Antibody variants against the acyl carrier protein of Thermus thermophilus

The starting design was an antibody Fv modelled against Thermus thermophilus acyl carrier protein, which carries growing acyl chains during fatty acid synthesis.

Target sequence: MTEQEIFEKVKAVIADKLQVEPEKVTLEARFIEDLGADSLDTVELIMGLEDEFGLEISDEEAEKIRTVKDAVEYIKAKLG

Starting design: VH: EVQLVQSGAEVKKPGSSVKVSCKASGGTFSKLPISWVRQAPGQGLEWMGVIILLFDTTNYAQKFQGRVTITADESTSTAYMELSSLRSEDTAVYYCARLDVVSRALAYWGQGTLVTVSS VL: NFMLTQPHSVSESPGKTVTISCTRSSGSITSEYVQWYQQRPGSAPTTVIYEDNKRPSGVPDRFSGSIDSSSNSASLTISGLKTEDEADYYCQSYDRSVEVLVFGGGTKLTVL

Predicted structure:
């Protein structure tokens, strides 16, 4: 799966879970500060990414996922 | 199947503290937040706070800020609620419940723990 | 920072239909989901409606939930009332501004 394919899937999950326009979901966007997530939205988002990619994201890993780019890079590394 | 089993009833004196445990089984312990809700005799449900296990963060209702502490031990899949400076008005059944992050519903409830505060 | 207001009590005969209201004091009722819980004496609450109008598995279809944006309220409707429906009912929503759950005051349903 290419980085661009991962980004498109991550963007779809984020837009769905945070109820934001896909155009706002840029690689640099921060979930809380730029996309308006609250703390429960971020849990929902992490669970949505796990479901989409068939992954299990640990607490320690989830704490490091704060931007769209963080999510893409994490998933790319896990899918390898 | 998500199940929440709470510690037994307690009788406490005014001015003391109580710590109620809530052991979770089934499902992924760290993903779903755990809320605490209390109910005084003959009264309604009162939300106390939540621990978001995934990020190890807490949020408390303003009424309880400064008196309540919610913690968790992931190794035993157990959440705790500690209420300090107890008064007779704190006599209630205390529930833990798992929060569904999509609906924001309390989907699974513990059996409740009666805490009686009397001299 | 809003409140959810329910009638203190409602009563109706077996076989009839009852509606319990839940009115939000400020902000729109549609901005967050509304849940409904049933609590029988001596028992923990159980969910009968979540996400405004959805029923968990095992909840009879005579329980339904609805939203009325014009009156800024949610409603729980129980048709075909049975004596086993006699319980306390609570609505619940979420206050996103302070990230807390908000319960209504509760409604005692009596089935006569």
């Amino acid at each position: 799966m290419t980085e661009q394919e991962i980004f498109e899937k991550v963007k779809a999950v984020i837009a769905d879970k945070l109820q934001v326009e896909p155009e706002k979901v840029t690689l640099e966007a921060r979930f809380i500060e730029d996309l308006g997530a609250d703390s429960l939205d971020t849990v929902e988002l992490i669970m949505g990414l796990e479901d989409e990619f068939g992954l299990e994201i640990s607490d320690e890993e989830a704490e490091k996922i704060r931007t769209v780019k963080d999510a893409v890079e994490y998933i790319k590394a896990k899918l390898g | 199947e998500v199940q929440l089993v709470q510690s037994g009833a307690e009788v406490k004196k005014p001015g003391s503290s109580v710590k109620v445990s809530c052991k979770a089984s089934g499902g992924t312990f760290s993903k779903l937040p755990i809320s605490w809700v209390r109910q005084a005799p003959g009264q309604g449900l009162e939300w106390m706070g939540v621990i978001i296990l995934l990020f190890d963060t807490t949020n408390y209702a303003q009424k309880f800020q400064g008196r309540v502490t919610i913690t968790a031990d992931e190794s035993t899949s157990t959440a705790y609620m500690e209420l300090s400076s107890l008064r007779s008005e704190d006599t209630a059944v205390y529930y833990c419940a798992r929060l569904d992050v999509v609906s924001r519903a309390l989907a699974y409830w513990g059996q409740g723990t009666l805490v009686t505060v009397s001299s | 920072n809003f409140m959810l207001t329910q009638p203190h009590s409602v009563s109706e005969s077996p076989g009839k239909t009852v509606t319990i209201s839940c009115t939000r004091s400020s902000g729109s009722i549609t901005s967050e989901y509304v849940q409904w819980y049933q609590q029988r004496p001596g028992s923990a609450p159980t969910t009968v409606i979540y996400e405004d109008n959805k029923r968990p598995s095992g909840v009879p279809d005579r329980f339904s939930g609805s939203i009325d944006s014009s009156s800024n309220s949610a409603s729980l409707t129980i048709s075909g009332l049975k004596t086993e429906d006699e319980a306390d009912y609570y609505c619940q929503s979420y206050d996103r501004s302070v990230e807390v759950l908000v319960f209504g005051g509760g409604t005692k349903l009596t089935v006569l």

Antibody residues are marked HC (heavy chain) or LC (light chain), and unmarked residues belong to the target. Numbering runs sequentially along each chain and follows no antibody scheme. All structures and effects on binding were computed, so they are plausible estimates rather than measurements.

The antibody sat on a mostly helical surface, where a hydrophobic patch of Leu40, Val43, Ile46 and Met47 was ringed by acidic residues. HC Ile52, HC Leu54 and HC Phe55 of CDR-H2 covered much of the patch, together with HC Leu99 and HC Val101 of CDR-H3. On one side, HC Arg104 and LC Arg96 formed salt bridges with Asp38 and Asp41, and LC Tyr94 hydrogen-bonded to Asp38. On the other, HC Lys31 paired with Glu50. Each mutant was made from, and compared with, the best design so far, called the template.

1. HC Ile52Leu, HC Thr57Leu, HC Val102Ser and LC Arg96Lys together gave a slight predicted gain. HC Leu52 still lay against Ser39 and Leu40 and now reached Val43. HC Ser102 replaced a packing contact with a hydrogen bond to Glu44, plausibly a better match for a carboxylate, and HC Arg104 also paired with that acid. LC Lys96 preserved the arginine's salt bridges, HC Leu57 made no lasting contact, and HC Ser30 lost its hydrogen bond to Asp59. No single change could be credited, and all four entered the template.

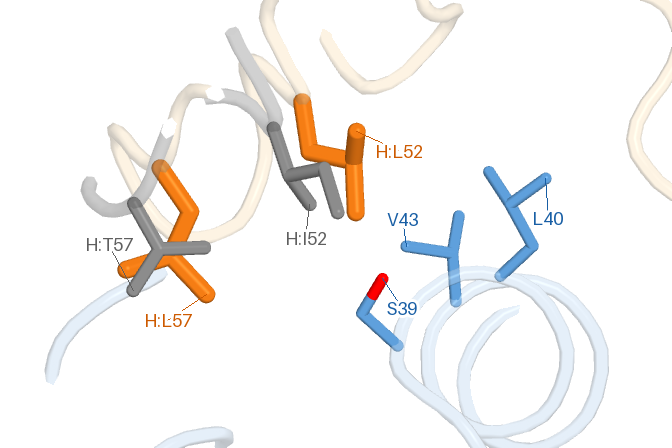
HC Ile52Leu and HC Thr57Leu near target Ser39, Leu40 and Val43, with old side chains in gray, new ones in orange and target residues in blue. Each close-up shows one of several predicted models, with close polar atoms joined by dashes; only those that persist from model to model count as bonds in the text.

2. The mutant with HC Lys31Arg, HC Ser102Lys, HC Arg104Met and LC Glu99Tyr was predicted to bind far worse and was dropped. It could not be placed reliably on the target, so its contacts were unknown. In the template, HC Arg104 had paired with Asp38, Asp41 and Glu44, which uncharged methionine cannot do. The changes also removed the side chains that had hydrogen-bonded to Glu44 and Ser39, leaving several possible causes.

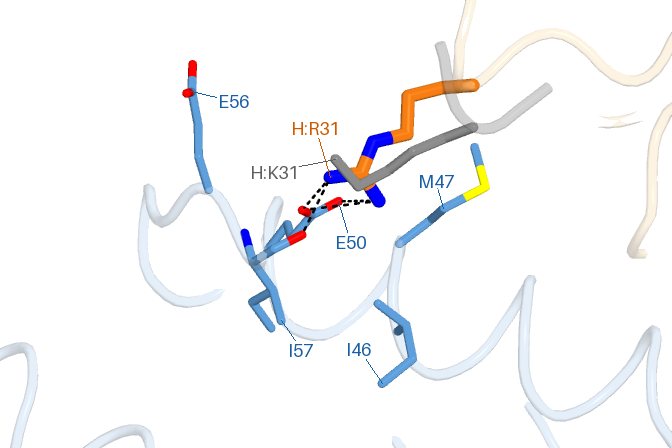
HC Lys31Arg with target Met47, Glu50 and Ile57.

3. HC Ala107Asp with LC Asn53Ser left predicted binding about the same. Neither position held a steady contact before or after. Elsewhere, LC Lys96 settled against Asp38 while HC Leu52 slipped off Val43. The template was kept.

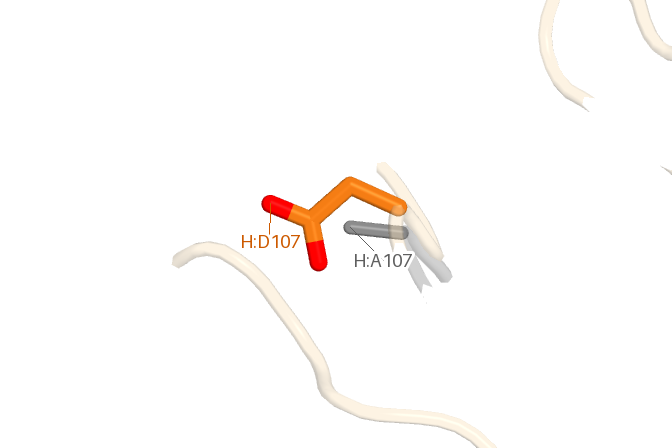
HC Ala107Asp, with no target residue near enough to draw.

4. Combining HC Lys31Arg, HC Leu32Phe, HC Ala107Asp and LC Val98Leu produced a mutant that ranked about level with the template. HC Arg31 kept the salt bridge to Glu50, added one to Asp59 and hydrogen-bonded to the Ile57 backbone, while the other new side chains made no stable contact. However, HC Leu52 left Ser39 and Leu40, and HC Leu54 left Ile46. Lost packing may have offset the polar additions, and none of the changes was retained.

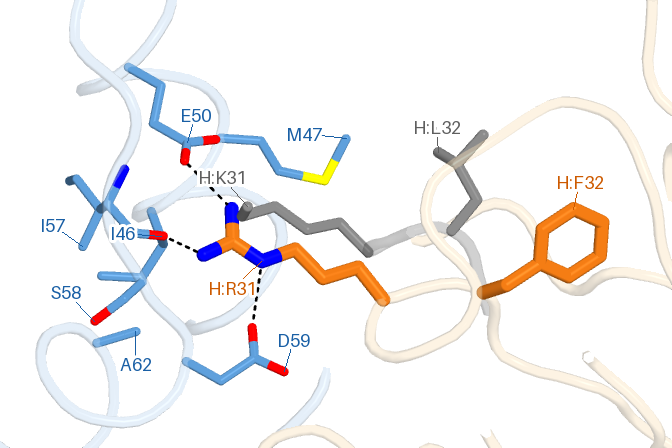
HC Lys31Arg and HC Leu32Phe with target Met47, Glu50, Ile57 and Asp59.

5. LC Asn53Ser and LC Val98Leu brought no appreciable predicted gain or loss, and the template stood. Both positions stayed out of steady contact with the target. The model lost the HC Ser102 hydrogen bond to Glu44, the HC Arg104 salt bridge to Asp38 and the HC Leu52 contact with Val43, showing that individual contacts could vanish without moving the rank.

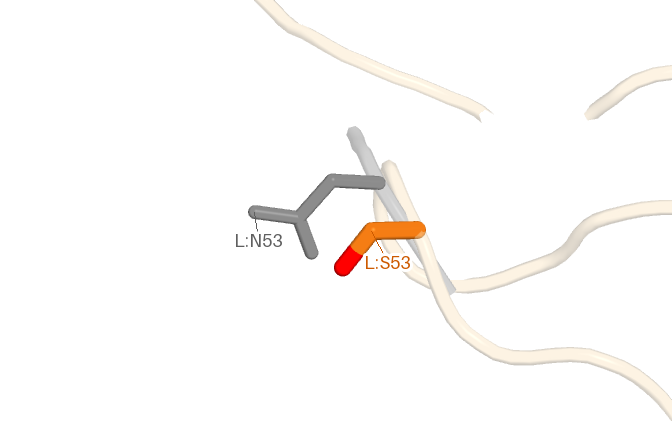
LC Asn53Ser, too far from the target for any of its residues to appear.

6. With HC Leu32Gln and HC Leu52Ile, the modelled interaction got slightly stronger. HC Leu32 had only grazed Met47, and the glutamine had no steady partner. The restored HC Ile52 rested on Ser39 and Leu40 but no longer reached Val43. These contacts did not explain the gain. Both changes passed into the template.

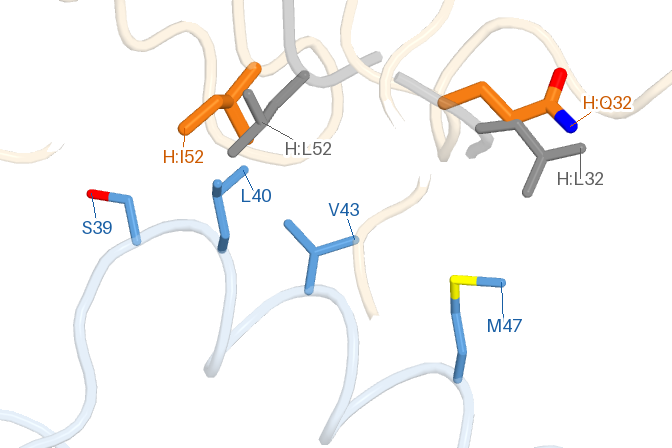
HC Leu52Ile and HC Leu32Gln with target Ser39, Leu40, Val43 and Met47.

7. HC Ile52Leu paired with LC Val98Leu ranked about the same and was not kept. Here leucine touched Ser39 and Leu40 just as isoleucine had, suggesting that the two isomers were nearly interchangeable. LC Leu98 again found no partner, and HC Lys31 lost its packing against Glu50.

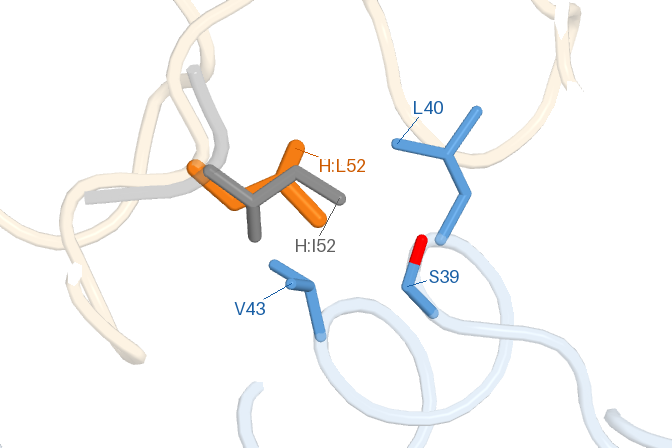
HC Ile52Leu beside target Ser39, Leu40 and Val43.

8. HC Ser30Arg and HC Val101Lys were predicted to diminish binding greatly. HC Arg30 turned a faint contact with Asp59 into a salt bridge. HC Val101 had fitted against Val43 and Glu44, whereas lysine lay along Val43 and Met47 without pairing its charge. HC Lys31 also lost its bond to the Ile57 backbone, and HC Leu54 left Ala62. An unpaired charge on hydrophobic surface was a likely cost, although neither change was tested alone. Both were discarded.

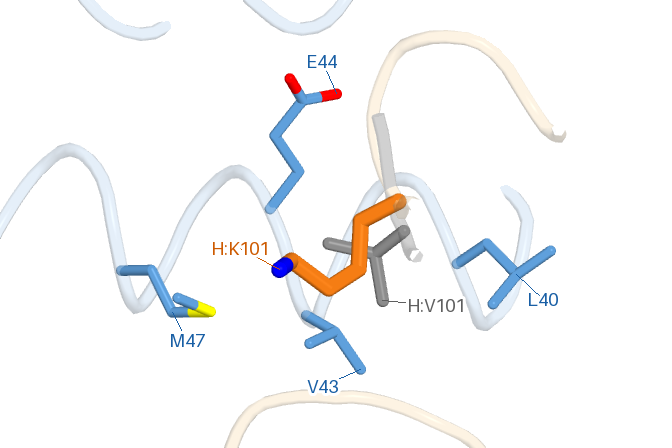
HC Val101Lys with target Leu40, Val43, Glu44 and Met47.

9. HC Val101Arg with LC Tyr94Arg gave a large predicted loss, leaving the template in place. HC Arg101 abandoned Val43 and Glu44 for Met47 and salt bridges with Glu50 and Asp51. LC Arg94 stayed on Leu40 but exchanged the tyrosine's hydrogen bond to Asp38 for salt bridges with Asp41 and Glu44. HC Leu99 moved from Leu40 to Glu44. The antibody seemed to have shifted, and the new charge pairs apparently did not make up for the disturbed fit.

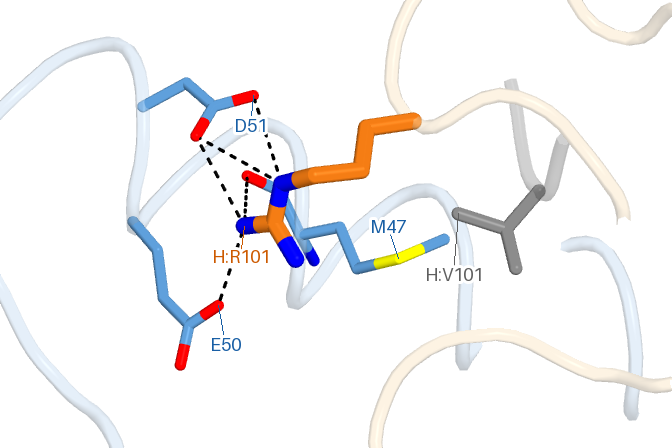
HC Val101Arg with target Met47, Glu50 and Asp51, with the old binder superimposed on the new pose.

10. HC Pro33Leu and HC Ile52Leu left the modelled interaction about as strong as before. Like the proline, HC Leu33 only brushed Leu40, and HC Leu52 traded Ser39 and Leu40 for Val43. HC Phe55 gained packing on Ile46 and Asp59, while HC Lys31 lost packing on Met47 and Glu50 and its bond to Ile57. These shifts may have cancelled out, and the template was unchanged.

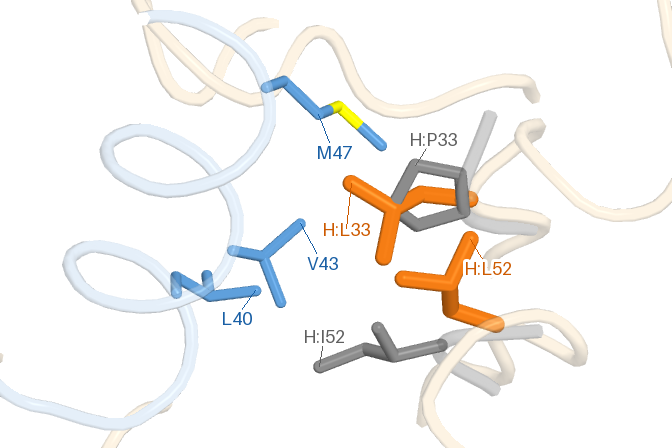
HC Ile52Leu and HC Pro33Leu with target Leu40, Val43 and Met47, with the old binder laid over the new pose.

11. HC Pro33Thr and HC Ile52Leu were predicted to boost binding, and this mutant became the template. HC Leu52 added Val43 while retaining Ser39 and Leu40, although HC Lys31 lost packing on Met47 and Glu50. Because HC Ile52Leu had brought no gain in mutants 7 and 10, the threonine probably made the difference, at least alongside that leucine. It only skimmed Leu40 and Val43, so its effect may have been indirect, perhaps through the shape of the loop.

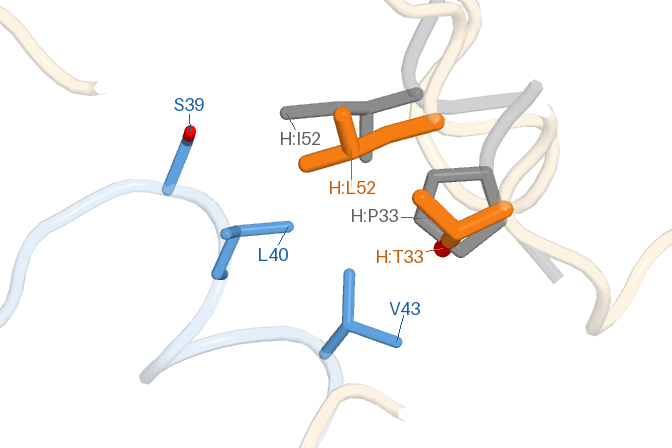
HC Ile52Leu and HC Pro33Thr with target Ser39, Leu40 and Val43.

12. A mutant carrying HC Gln32Leu, HC Ser102Ala, HC Ala107Asp and LC Thr30Gly was predicted to bind about as well as the template and did not replace it. Lacking a hydroxyl, HC Ala102 gave up the hydrogen bond to Glu44 and kept only a marginal contact, which suggested that this bond was dispensable. The other three positions had no steady contact in either form.

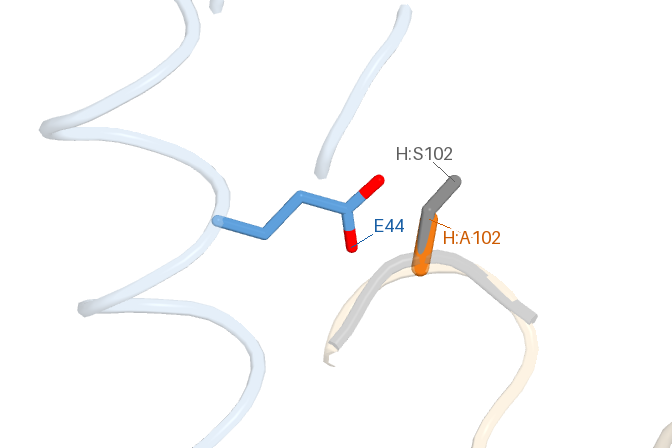
HC Ser102Ala beside target Glu44.

13. HC Gln32Phe, HC Leu52Ile, HC Ala107Asp and LC Glu32Gln made little difference to the rank. Of these positions, only HC 52 engaged the target, where isoleucine held Ser39 and Leu40 but fell short of Val43. LC Lys96 gained packing on Asp38, and LC Glu99 bonded to the Ser39 backbone. Nothing was carried forward.

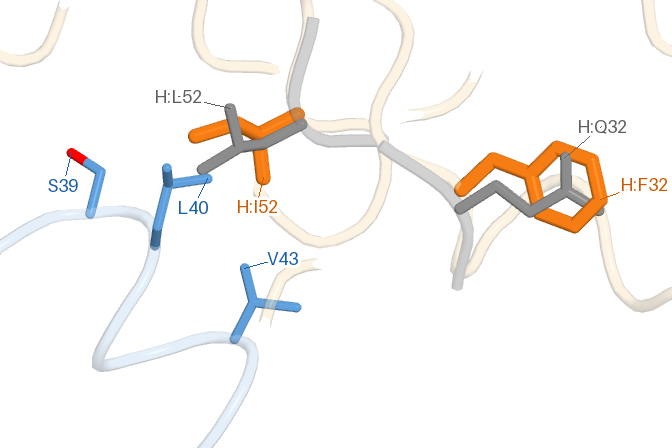
HC Leu52Ile and HC Gln32Phe with target Ser39, Leu40 and Val43.

14. With HC Ser30Asn, HC Lys31Tyr, HC Phe55Thr and LC Glu99Tyr, the mutant ranked far lower and was set aside. No dependable model of the complex emerged, so only the old contacts offered clues. Tyrosine could not reproduce the HC Lys31 salt bridge to Glu50, and threonine was probably too small to cover Thr42, Val43, Ala62 and Glu63 as HC Phe55 had. The hydrogen bonds from HC Ser30 to Asp59 and from LC Glu99 to Ser39 were also at risk.

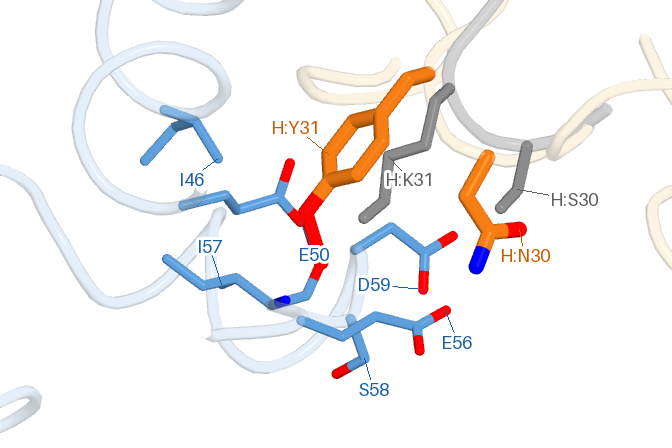
HC Lys31Tyr and HC Ser30Asn with target Glu50, Ile57 and Asp59.

15. HC Arg104Asn and LC Tyr94Asn made the modelled interaction much weaker. The arginine had paired with Asp38 and Asp41, the tyrosine had hydrogen-bonded to Asp38, and both had pressed against Leu40. The short, neutral replacements made only glancing contacts, HC Asn104 with Lys17 and Glu44 and LC Asn94 with Leu40. HC Leu99 also came off Leu40, and HC Val101 off Val43. The original pair probably anchored this side of the interface, and the template retained both.

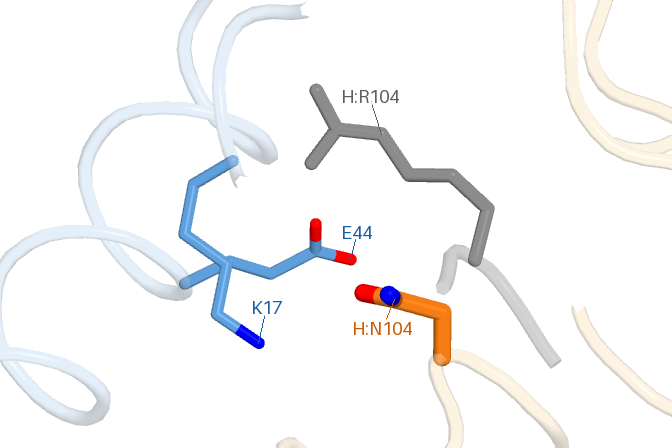
HC Arg104Asn with target Lys17 and Glu44, with the old binder superimposed on the new pose.

16. HC Leu52Asp with LC Tyr94Trp was predicted to bind far worse and was not adopted. LC Trp94 kept the hydrogen bond to Asp38 and the contact with Leu40, though it no longer packed against Asp38. HC Asp52 scarcely reached Leu40 and Val43, which leucine had covered along with Ser39. A carboxylate facing the hydrophobic patch of an acidic protein seemed the likelier cause, but the bulkier ring could have contributed.

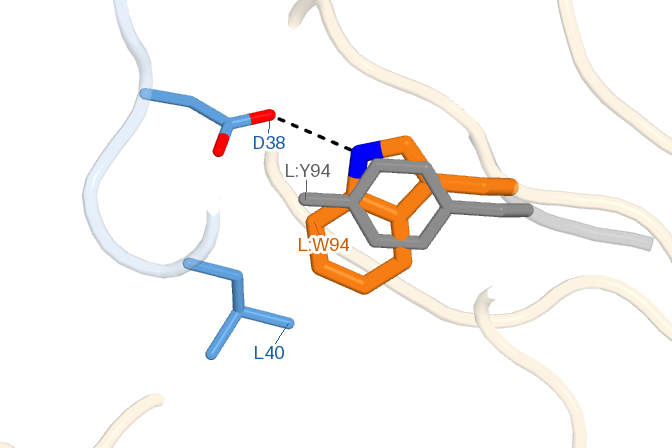
LC Tyr94Trp with target Asp38 and Leu40.

17. HC Lys31Arg and HC Ala107Asp left predicted binding essentially unchanged, so the template stayed. HC Arg31 preserved the bonds to Glu50 and the Ile57 backbone and added a salt bridge with Asp59, while HC Asp107 had no steady partner. As in mutant 4, the extra charge pair came with no net benefit.

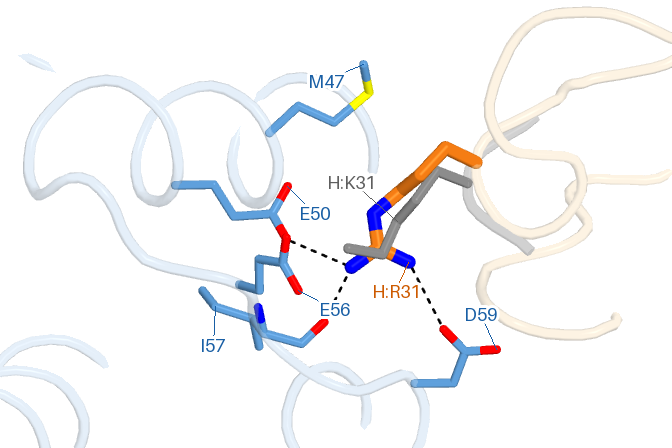
HC Lys31Arg with target Glu50, Ile57 and Asp59.

The best design overall was mutant 11, which ranked far higher than the start. It differed from the start by HC Leu32Gln, HC Pro33Thr, HC Ile52Leu, HC Thr57Leu, HC Val102Ser and LC Arg96Lys, and its interface was predicted with confidence.

Final design: VH: EVQLVQSGAEVKKPGSSVKVSCKASGGTFSKQTISWVRQAPGQGLEWMGVILLLFDLTNYAQKFQGRVTITADESTSTAYMELSSLRSEDTAVYYCARLDVSSRALAYWGQGTLVTVSS VL: NFMLTQPHSVSESPGKTVTISCTRSSGSITSEYVQWYQQRPGSAPTTVIYEDNKRPSGVPDRFSGSIDSSSNSASLTISGLKTEDEADYYCQSYDKSVEVLVFGGGTKLTVL

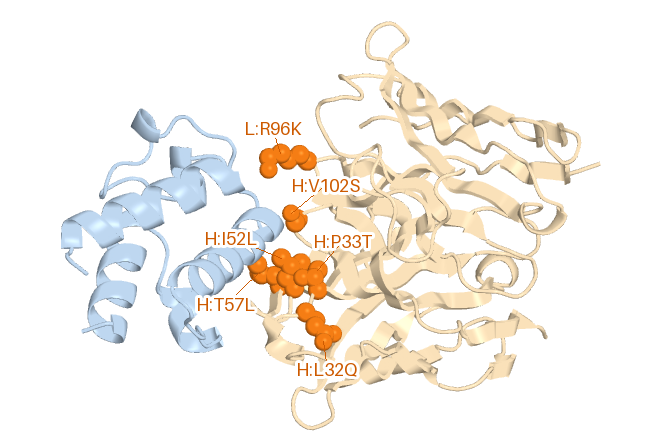
The final complex, with the target in pale blue, the binder in pale orange and the side chains that differ from the start as orange spheres.

Against this target, the predictions favored a nonpolar center with charged and polar partners around it. The center comprised leucine or isoleucine at HC 52, with HC Leu54, HC Phe55, HC Leu99 and HC Val101, covering target Leu40, Val43, Ile46 and Ala62. Nearby, threonine was preferred at HC 33 alongside HC Leu52. Target Asp38 and Asp41 were met by HC Arg104 and a basic residue at LC 96, with LC Tyr94 both bonding to Asp38 and covering Leu40. Either lysine or arginine at HC 31 served Glu50. Small side chains suited HC 102, and positions with little contact, such as HC 32, HC 107, LC 53 and LC 98, tolerated the changes tried.

The predictions disfavored mutants that put a charge at HC 52 or HC 101, or that replaced HC Arg104, LC Tyr94, HC Phe55 or LC Glu99, although these changes always came with others and their separate costs remained uncertain. Acidic as the target was, extra salt bridges did not reliably raise the rank. The favored designs kept the hydrophobic patch covered by nonpolar side chains and their basic residues at its acidic rim.